Q: What chemical problem does this site on nucleoid-associated protein CBD38_00230 pose?

A: The bacterial target mixes hydrophobic side chains with glutamines, lysines and aspartates on a largely helical surface. An antibody has to cover the greasy parts without leaving buried polar groups unpaired. All structures and effects discussed here come from computation, not from experiment.

Q: The target sequence is: MADLKNIMAAAQRMQEGIKEAQDKLKQQRVDINVGANAVKLTMQGDYKIENLEIDASARQHPDLTKMIISAVNQGIEKVTDNQKKQILELAKDINMDDVTGGEDSSE

The starting antibody Fv is: VH: EVQLVESGGGLVQPGGSLRLSCAASGFTSDILSMHWVRQAPGKGLEWVASIIWDVGVGYYADSVKGRFTISADTSKNTAYLQMNSLRAEDTAVYYCARLVLAPGSAYFYWGQGTLVTVSS VL: DIQMTQSPSSLSASVGDRVTITCRASQSIGRSLAWYQQKPGKAPKLLIYSATSLESGVPSRFSGSRSGTDFTLTISSLQPEDFATYYCQQIGLVLTTFGQGTKVEIK

Co-folded model of the target and the binder:
Amino acid sequence: MADLKNIMAAAQRMQEGIKEAQDKLKQQRVDINVGANAVKLTMQGDYKIENLEIDASARQHPDLTKMIISAVNQGIEKVTDNQKKQILELAKDINMDDVTGGEDSSE
Amino acid sequence: EVQLVESGGGLVQPGGSLRLSCAASGFTSDILSMHWVRQAPGKGLEWVASIIWDVGVGYYADSVKGRFTISADTSKNTAYLQMNSLRAEDTAVYYCARLVLAPGSAYFYWGQGTLVTVSS
Amino acid sequence: DIQMTQSPSSLSASVGDRVTITCRASQSIGRSLAWYQQKPGKAPKLLIYSATSLESGVPSRFSGSRSGTDFTLTISSLQPEDFATYYCQQIGLVLTTFGQGTKVEIK
């Protein structure tokens, strides 16, 4: 059985691993398309807009501003949802028995 | 002395808002996650929300998703539950709990609970 | 998500009876299960952690066991103070699920 210091160190490594995964996710990109390619947007995982393309046919569209707002909002939602889901999958894979040094019970 | 102290419960009208607090003290290990669990009168225990402490990401039961927000102030060792658009079915005792790791074990340490009543 | 199916929902028993309460997990959770006793107007009291480990100060008539995804709380000789509602809980870093509860009533 592990002593308290070993358990605290394992818990700290677990927290650091989750935080490292969060940091890596901030570097990923999502692509958003509004109005059948009228507005295309690429957003980074830290919510920075890397690229915004407006199709030539859409530049005079009376709703252009609304389409851009929609693209930004969809990007923010998608980045946020992706990060939450991927961090949850990592957290689900954590084996509490391994972290606490518990005796592995036969299954 | 190890403590989890909930506060902020009370009487509120439907559609109203309330913020619960849970202050942790006296623990020898760092907080990994904090949780809210509720129990409606005469009903069972229902998980409400959890937060991964240092990451600050919250997760919610379907029954409260979009209405409740869990957050943390790590400098104060305090978790919060912001409850918006409250409904009569949200009436419950709300318990705060933290995950505790010990040799060979993982378990919840529970607070005393705070009553939230949603009624006209 | 993990579902915990607890049975029975209630039972009637006499002082001295052996009582058995079961929980089944919808997928493997290892030993990450706790059992609680709750009396009206009080917070849940931990009885068993890590499926089989007795919490300090809990009488030895309480025991927990595991076979795969099936978990059992046993009270070997029911006492007057044991009439209460019992819950199982799956323990995770983030997500946690409770059984529906078992009310143990005096016959």
């Amino acid at each position: 059985m592990a002593d308290l210091k070993n358990i605290m160190a394992a818990a700290q490594r677990m927290q650091e691993g989750i935080k490292e995964a969060q940091d890596k996710l901030k570097q990923q990109r999502v692509d958003i398309n509004v109005g059948a390619n009228a507005v295309k947007l690429t957003m980074q995982g830290d919510y920075k807009i890397e690229n915004l393309e407006i199709d030539a046919s859409a530049r005079q569209h009376p709703d252009l501003t609304k389409m851009i707002i929609s693209a930004v909002n969809q990007g923010i939602e998608k980045v946020t949802d992706n990060q939450k889901k991927q961090i949850l999958e990592l957290a689900k894979d954590i084996n509490m028995d391994d972290v606490t040094g518990g005796e592995d019970s036969s299954e | 002395e190890v403590q989890l102290v909930e506060s902020g419960g009370g009487l509120v009208q439907p559609g109203g808002s309330l913020r619960l607090s849970c202050a942790a003290s006296g623990f020898t290990s760092d907080i990994l996650s904090m949780h809210w669990v509720r129990q409606a009168p005469g009903k069972g225990l229902e998980w409400v929300a959890s937060i991964i402490w240092d990451v600050g990401v919250g997760y919610y039961a379907d029954s409260v998703k979009g209405r409740f927000t869990i957050s943390a102030d790590t400098s104060k060792n305090t978790a919060y539950l912001q409850m918006n658009s409250l409904r009569a079915e949200d009436t419950a005792v709300y318990y705060c709990a933290r995950l505790v790791l010990a040799p060979g074990s993982a378990y919840f340490y529970w607070g005393q609970g705070t009553l939230v009543t949603v009624s006209s | 998500d993990i579902q915990m199916t607890q049975s029975p929902s209630s039972l009637s028993a006499s002082v001295g009876d052996r009582v058995t309460i079961t929980c089944r997990a919808s997928q493997s959770i290892g030993r990450s299960l706790a059992w609680y006793q709750q009396k009206p107007g009080k917070a849940p009291k931990l009885l068993i952690y890590s499926a089989t480990s007795l919490e300090s100060g809990v009488p030895s008539r309480f025991s927990g066991s595991r076979s795969g995804t099936d978990f059992t709380l046993t009270i070997s000789s029911l006492q007057p103070e044991d009439f209460a509602t019992y819950y199982c809980q799956q323990i995770g870093l983030v997500l946690t699920t409770f059984g529906q509860g078992t009310k143990v009533e005096i016959k």

Numbering runs sequentially along each chain, and binder residues are marked VH or VL. Is predicted binding better after VH Tyr59Phe, or not?

A: Not. It's worse. In CDR-H2, the tyrosine lies against target Lys84 and Leu88 and hydrogen-bonds to their backbone. Phenylalanine lacks the hydroxyl, which probably explains the loss, although the variant yields no reliable pose to inspect. The starting design remains the current lead.

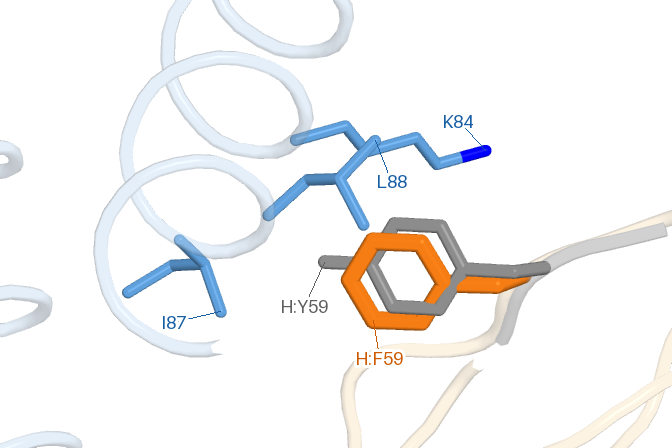
VH Tyr59Phe, with the old side chain in gray, the new one in orange, and target Lys84, Ile87 and Leu88 in blue. Only one of the repeated predictions is pictured each time, with dashes for its possible hydrogen bonds; some don't hold up in repeat predictions, and the text doesn't count them.

Q: What's VH Asp30Ile expected to do to binding?

A: Likely enhance it. The CDR-H1 aspartate has no consistent partner, whereas isoleucine rests against target Ala11, Gln12 and Gln15, plausibly covering the nonpolar parts of that helix. VL Leu93 also gains contact with target Ala91. This candidate becomes the current lead.

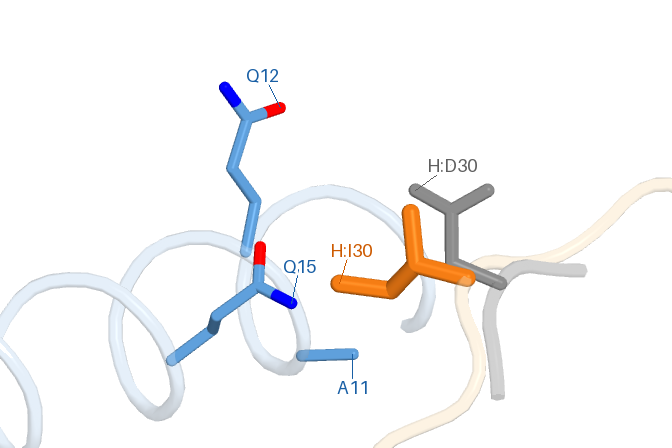
VH Asp30Ile beside target Ala11, Gln12 and Gln15.

Q: Is VH Val55Asn a neutral change as far as predicted binding goes?

A: No, it's highly detrimental, and it is dropped. The CDR-H2 valine contacts target Ile18, Lys19 and Gln22, with a backbone hydrogen bond to Gln22. A polar amide may replace that packing poorly with these neighbours around it, but the variant cannot be placed with confidence.

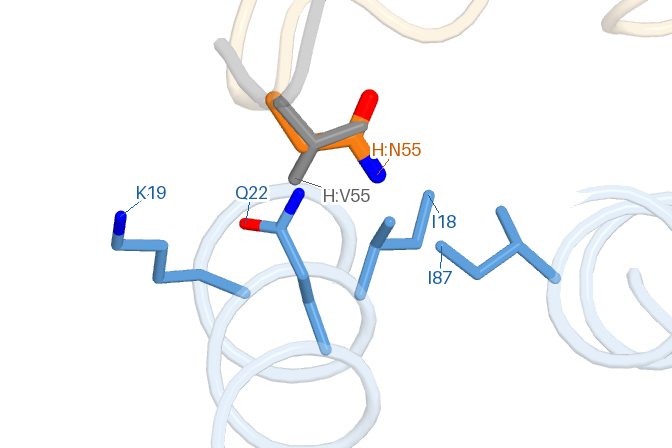
VH Val55Asn superimposed on the earlier design's pose, with target Ile18, Lys19, Gln22 and Ile87.

Q: Is the VH Ile31Thr variant expected to bind less well than the current lead?

A: Yes, much weaker binding is predicted, so isoleucine stays. It only grazes target Gln15, while threonine gains a backbone hydrogen bond there. However, VH Ile30 loses its contact with target Gln15, and VH Val57 with target Lys84, so the cost may be indirect.

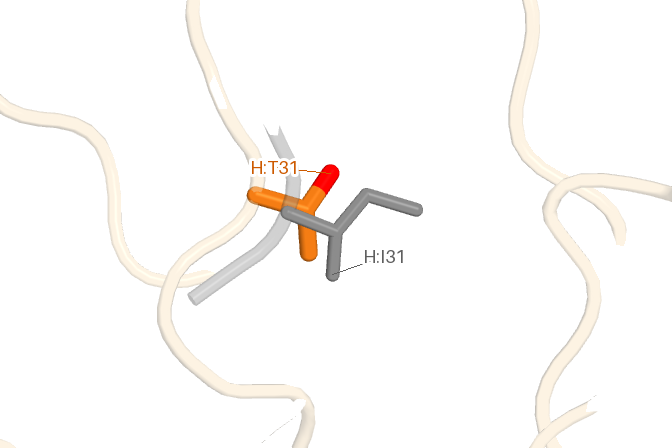
VH Ile31Thr, with no target residue near enough to draw.

Q: Is modelled binding better after VH Ser29Phe, VH Val55Leu and VL Val94Ile together?

A: No, it's worse, and none is kept. VH Phe29 reaches target Met8, where serine had no stable contact. VL Ile94 adds target Ala91 to Leu88, and VH Leu55 keeps valine's packing but loses the backbone hydrogen bond to target Gln22. Elsewhere, VH Leu101 gains target Ala11 and VL Leu93 loses target Ala91. This candidate alone cannot assign the blame.

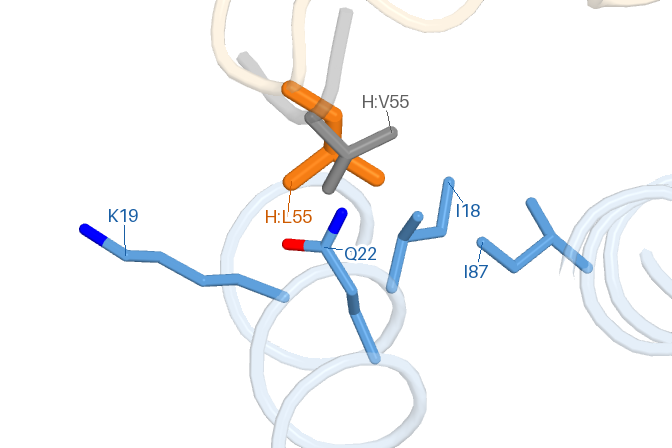
VH Val55Leu in the combined variant, with target Ile18, Lys19, Gln22 and Ile87.

Q: What's VL Leu93Tyr predicted to do to binding?

A: Likely nothing. In CDR-L3, leucine touches target Met14 and Ala91, while tyrosine touches Met14, Ile18 and Ile94. One set of hydrophobic contacts seems to replace another of similar worth, and leucine stays.

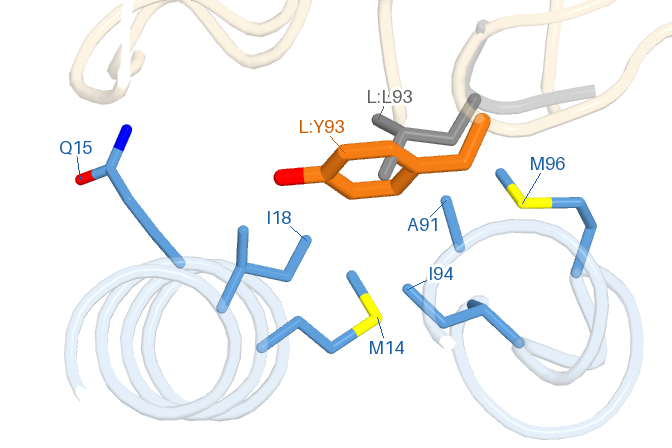
VL Leu93Tyr among target Met14, Ile18, Ala91 and Ile94.

Q: Is VH Val55Leu on its own neutral for modelled binding?

A: No, it's predicted to be detrimental. Leucine keeps target Ile18, Lys19 and Gln22 and adds Ile87, but the backbone hydrogen bond to Gln22 goes, and VH Ile52 loses its packing against target Ile18. The longer side chain may crowd its neighbours, so valine is retained.

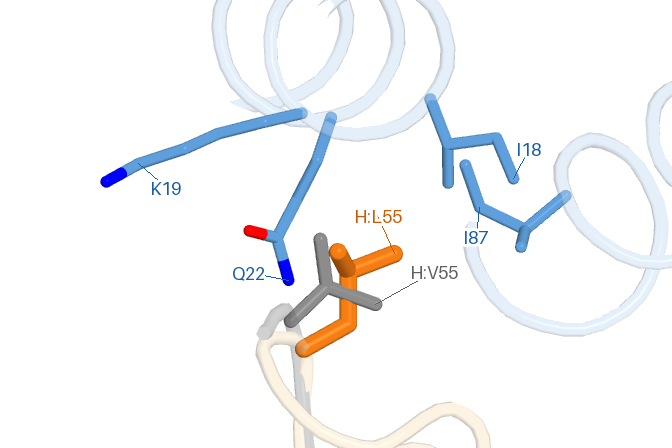
VH Val55Leu with target Ile18, Lys19, Gln22 and Ile87.

Q: Would weaker binding be expected from VH Pro103Gly?

A: Yes, far weaker binding is predicted. The CDR-H3 proline sits against target Asp3, Leu4 and Ile7, whereas glycine merely brushes Ile7. Target Thr100 also loses its packing with VH Leu101 and its backbone hydrogen bond with VH Gly104. New contacts from VH Ile31 to target Gln15, and VH Leu101 to target Ala11 and Val99, don't compensate. Proline probably supplies both surface and loop rigidity, and it stays.

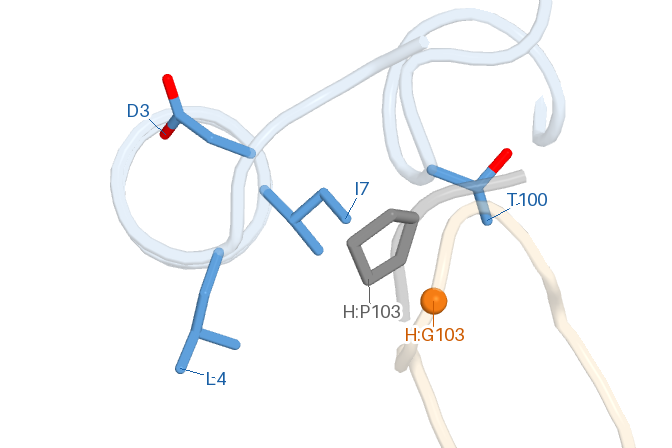
VH Pro103Gly near target Asp3, Leu4, Ile7 and Thr100.

Q: Is predicted binding better after VH Val57Phe, or not?

A: Better, yes. Valine reaches only target Lys84, while the ring spreads from CDR-H2 across Gln83, Lys84 and Ile87. VH Leu101 gains target Ala11 too. The broader packing apparently outweighs losing the hydrogen bond from VH Tyr59 to target Leu88 and the contact between VH Pro103 and target Leu4. This is now the current lead.

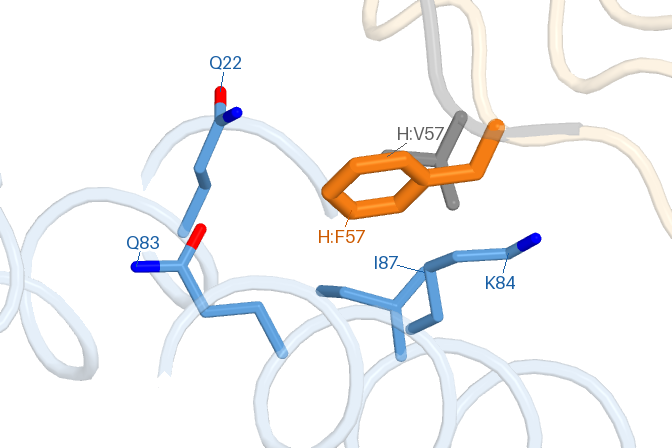
VH Val57Phe with target Gln22, Gln83, Lys84 and Ile87.

Q: What's VH Asp54Phe expected to do to binding?

A: Likely very little. The CDR-H2 aspartate touches and hydrogen-bonds to target Gln15. Phenylalanine gives up that bond and lies against Gln15 and Lys19. It looks like an even trade, and it isn't adopted.

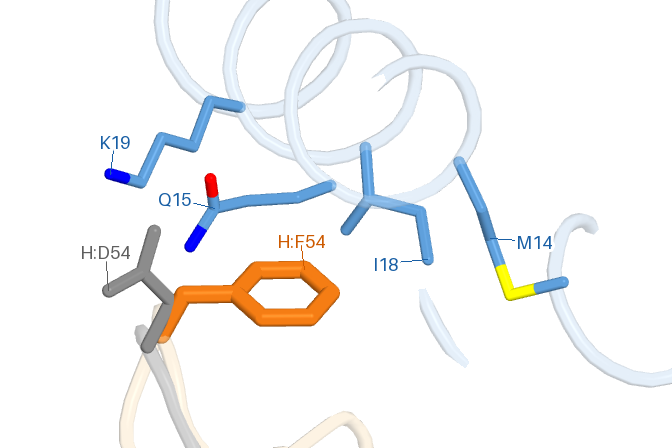
VH Asp54Phe beside target Met14, Gln15, Ile18 and Lys19.

Q: Is combining VH Ile52Arg, VH Gly104Leu and VL Gly92Leu neutral for computed binding?

A: No, it's predicted to be severely detrimental, and all are discarded. In the current lead, VH Ile52 contacts target Ile18, while VH Gly104 and VL Gly92 skim target Thr100 and Met96, respectively. No trustworthy pose emerges for the variant. A charge beside a hydrophobic patch could be responsible, as could bulk replacing either glycine.

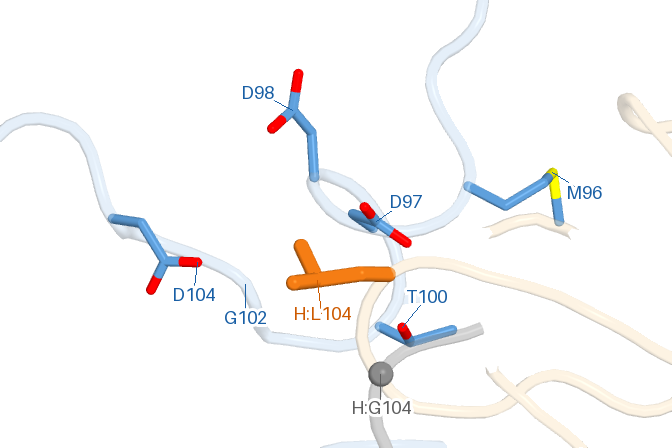
VH Gly104Leu overlaid on the earlier design's pose, near target Met96, Asp97, Asp98 and Thr100.

Q: Would a candidate with VH Ile52Leu, VH Ala102Gly and VL Gly30Arg be expected to bind less well?

A: No; better binding is predicted, and all three enter the current lead. In CDR-L1, glycine hardly reaches target Asp97, but VL Arg30 contacts target Asn95 and Asp97 and forms salt bridges with Asp97 and Asp98. VH Leu52 has only a light touch on target Ile18 and Ile87, and VH Gly102 stays marginal, like the alanine.

Elsewhere, VH Ile31 gains a backbone hydrogen bond to target Gln15, VH Phe57 reaches target Gln22 and VH Pro103 reaches target Ala2, while VH Leu101 loses target Ala11. Charge pairing is an appealing explanation, but no candidate isolates it.

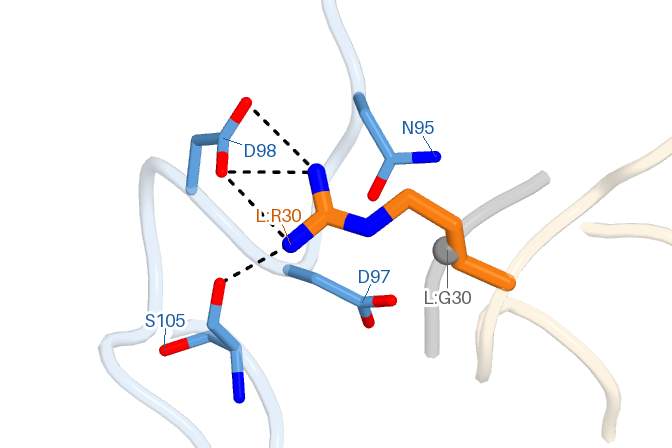
VL Gly30Arg with target Asn95, Asp97, Asp98 and Ser105.

Q: Is computed binding better after VH Asp54Phe, VH Ser105Gly and VL Val94Ile?

A: Not better; essentially unchanged. VH Phe54 adds target Lys19, VL Ile94 adds target Ala91, and VH Gly105 remains peripheral, like the serine. Some packing appears elsewhere, but VH Val55 loses target Ile18 and Lys19, and VH Ile31 loses its bond to target Gln15. Gains and losses seem to cancel, so the current lead stands.

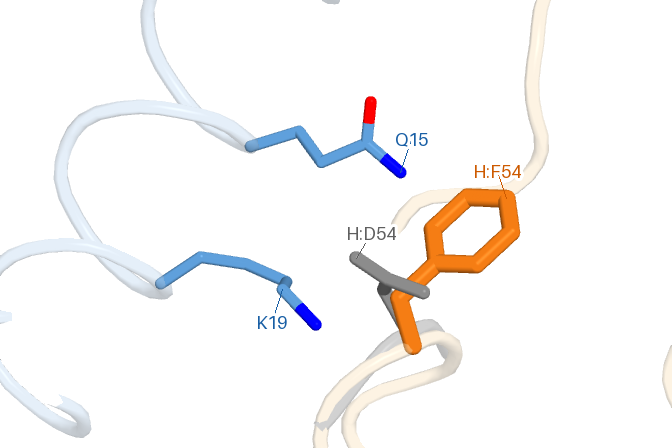
VH Asp54Phe in the combined variant, with target Gln15 and Lys19.

Q: What's VL Val94Ile alone predicted to do to binding?

A: Likely nothing. Isoleucine keeps target Leu88 and adds Ala91, but neighbouring VL Leu93 loses that same alanine, suggesting that the contact simply changes hands. VL Leu95 also loses target Lys92, and VL Arg31 its salt bridge to target Asp104. Valine stays.

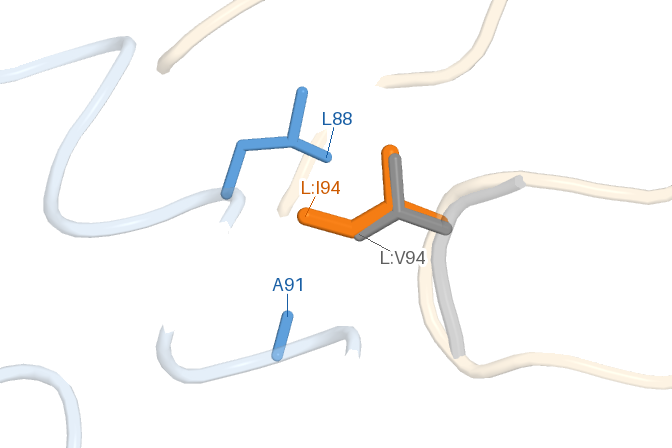
VL Val94Ile beside target Leu88 and Ala91.

Q: Is VH Ser105Gln a neutral substitution as far as predicted binding goes?

A: Yes, neutral. Either side chain in this CDR-H3 position scarcely meets target Thr100, so the longer amide appears to find no useful partner. VH Leu52 settles against target Ile18 without evident benefit, and serine is retained.

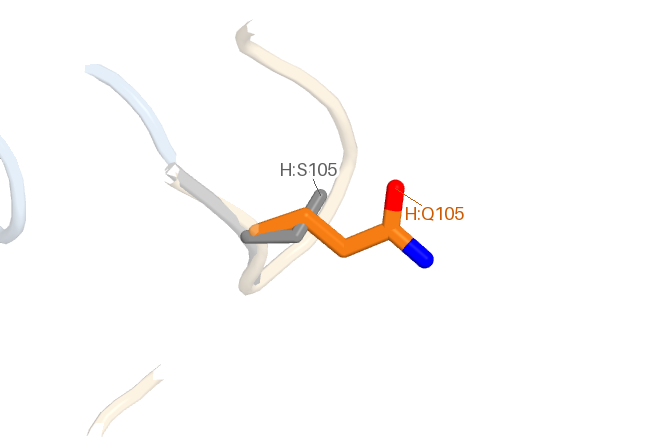
VH Ser105Gln, with no target residue close enough to show.

Q: Is weaker binding expected with VH Asp54Phe, VH Val55Asn and VL Val94Ile together?

A: No, comparable binding is predicted, and the current lead is kept. VH Phe54 extends from target Gln15 to Ile18 and Lys19, VH Asn55 exchanges valine's packing for a hydrogen bond to target Gln22, and VL Ile94 adds target Ala91. CDR-H1 loses contacts with target Ala11 and Gln15. The asparagine is very damaging alone, so perhaps the ring covers the surface that valine vacates. The lead has also changed since that candidate, which leaves the rescue uncertain.

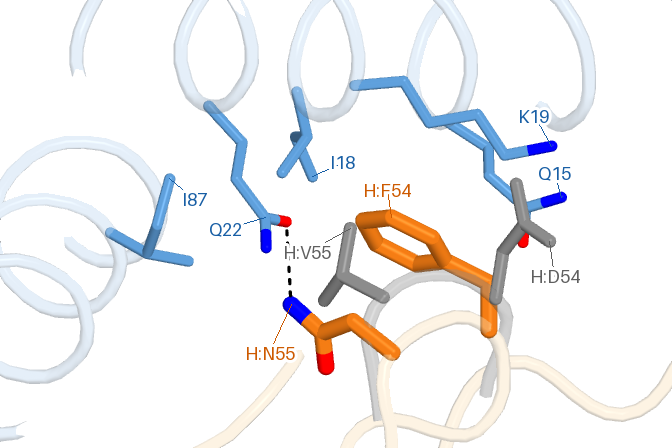
VH Asp54Phe and Val55Asn with target Gln15, Ile18, Lys19, Gln22 and Ile87.

Q: Which design comes out best overall?

A: The one carrying VH Asp30Ile, Ile52Leu, Val57Phe and Ala102Gly with VL Gly30Arg, which is predicted to bind far better than the start and has a confidently modelled interface. Its sequence is: VH: EVQLVESGGGLVQPGGSLRLSCAASGFTSIILSMHWVRQAPGKGLEWVASILWDVGFGYYADSVKGRFTISADTSKNTAYLQMNSLRAEDTAVYYCARLVLGPGSAYFYWGQGTLVTVSS VL: DIQMTQSPSSLSASVGDRVTITCRASQSIRRSLAWYQQKPGKAPKLLIYSATSLESGVPSRFSGSRSGTDFTLTISSLQPEDFATYYCQQIGLVLTTFGQGTKVEIK

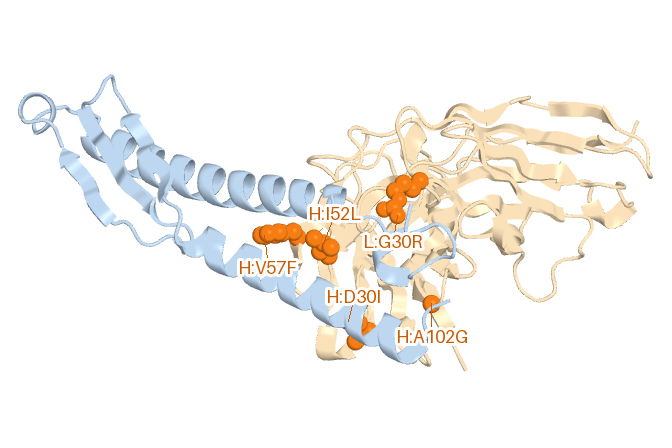
The final complex, with the target in pale blue, the binder in pale orange and side chains that differ from the start as orange spheres.

Q: What does this target want from a binder?

A: The predictions favor hydrophobic coverage of its helices: VH Ile30, Leu32 and a compact Val55 along the target stretch from Ala11 to Gln22, an aromatic VH Phe57 over target Gln83, Lys84 and Ile87, and aliphatic CDR-L3 residues around target Leu88. They also favor the hydroxyl of VH Tyr59 by the backbone of target Lys84, and VH Pro103 against the target's N-terminus. A positive VL Arg30 suits target Asp97 and Asp98, though its benefit is seen only in combination.

They disfavor threonine at VH 31, leucine or asparagine as a lone substitution at VH 55, and arginine at VH 52 combined with leucines at VH 104 and VL 92. Extra bulk at VH 54, VH 105, VL 93 or VL 94 brings no predicted gain, so a new contact should always be weighed against those it displaces.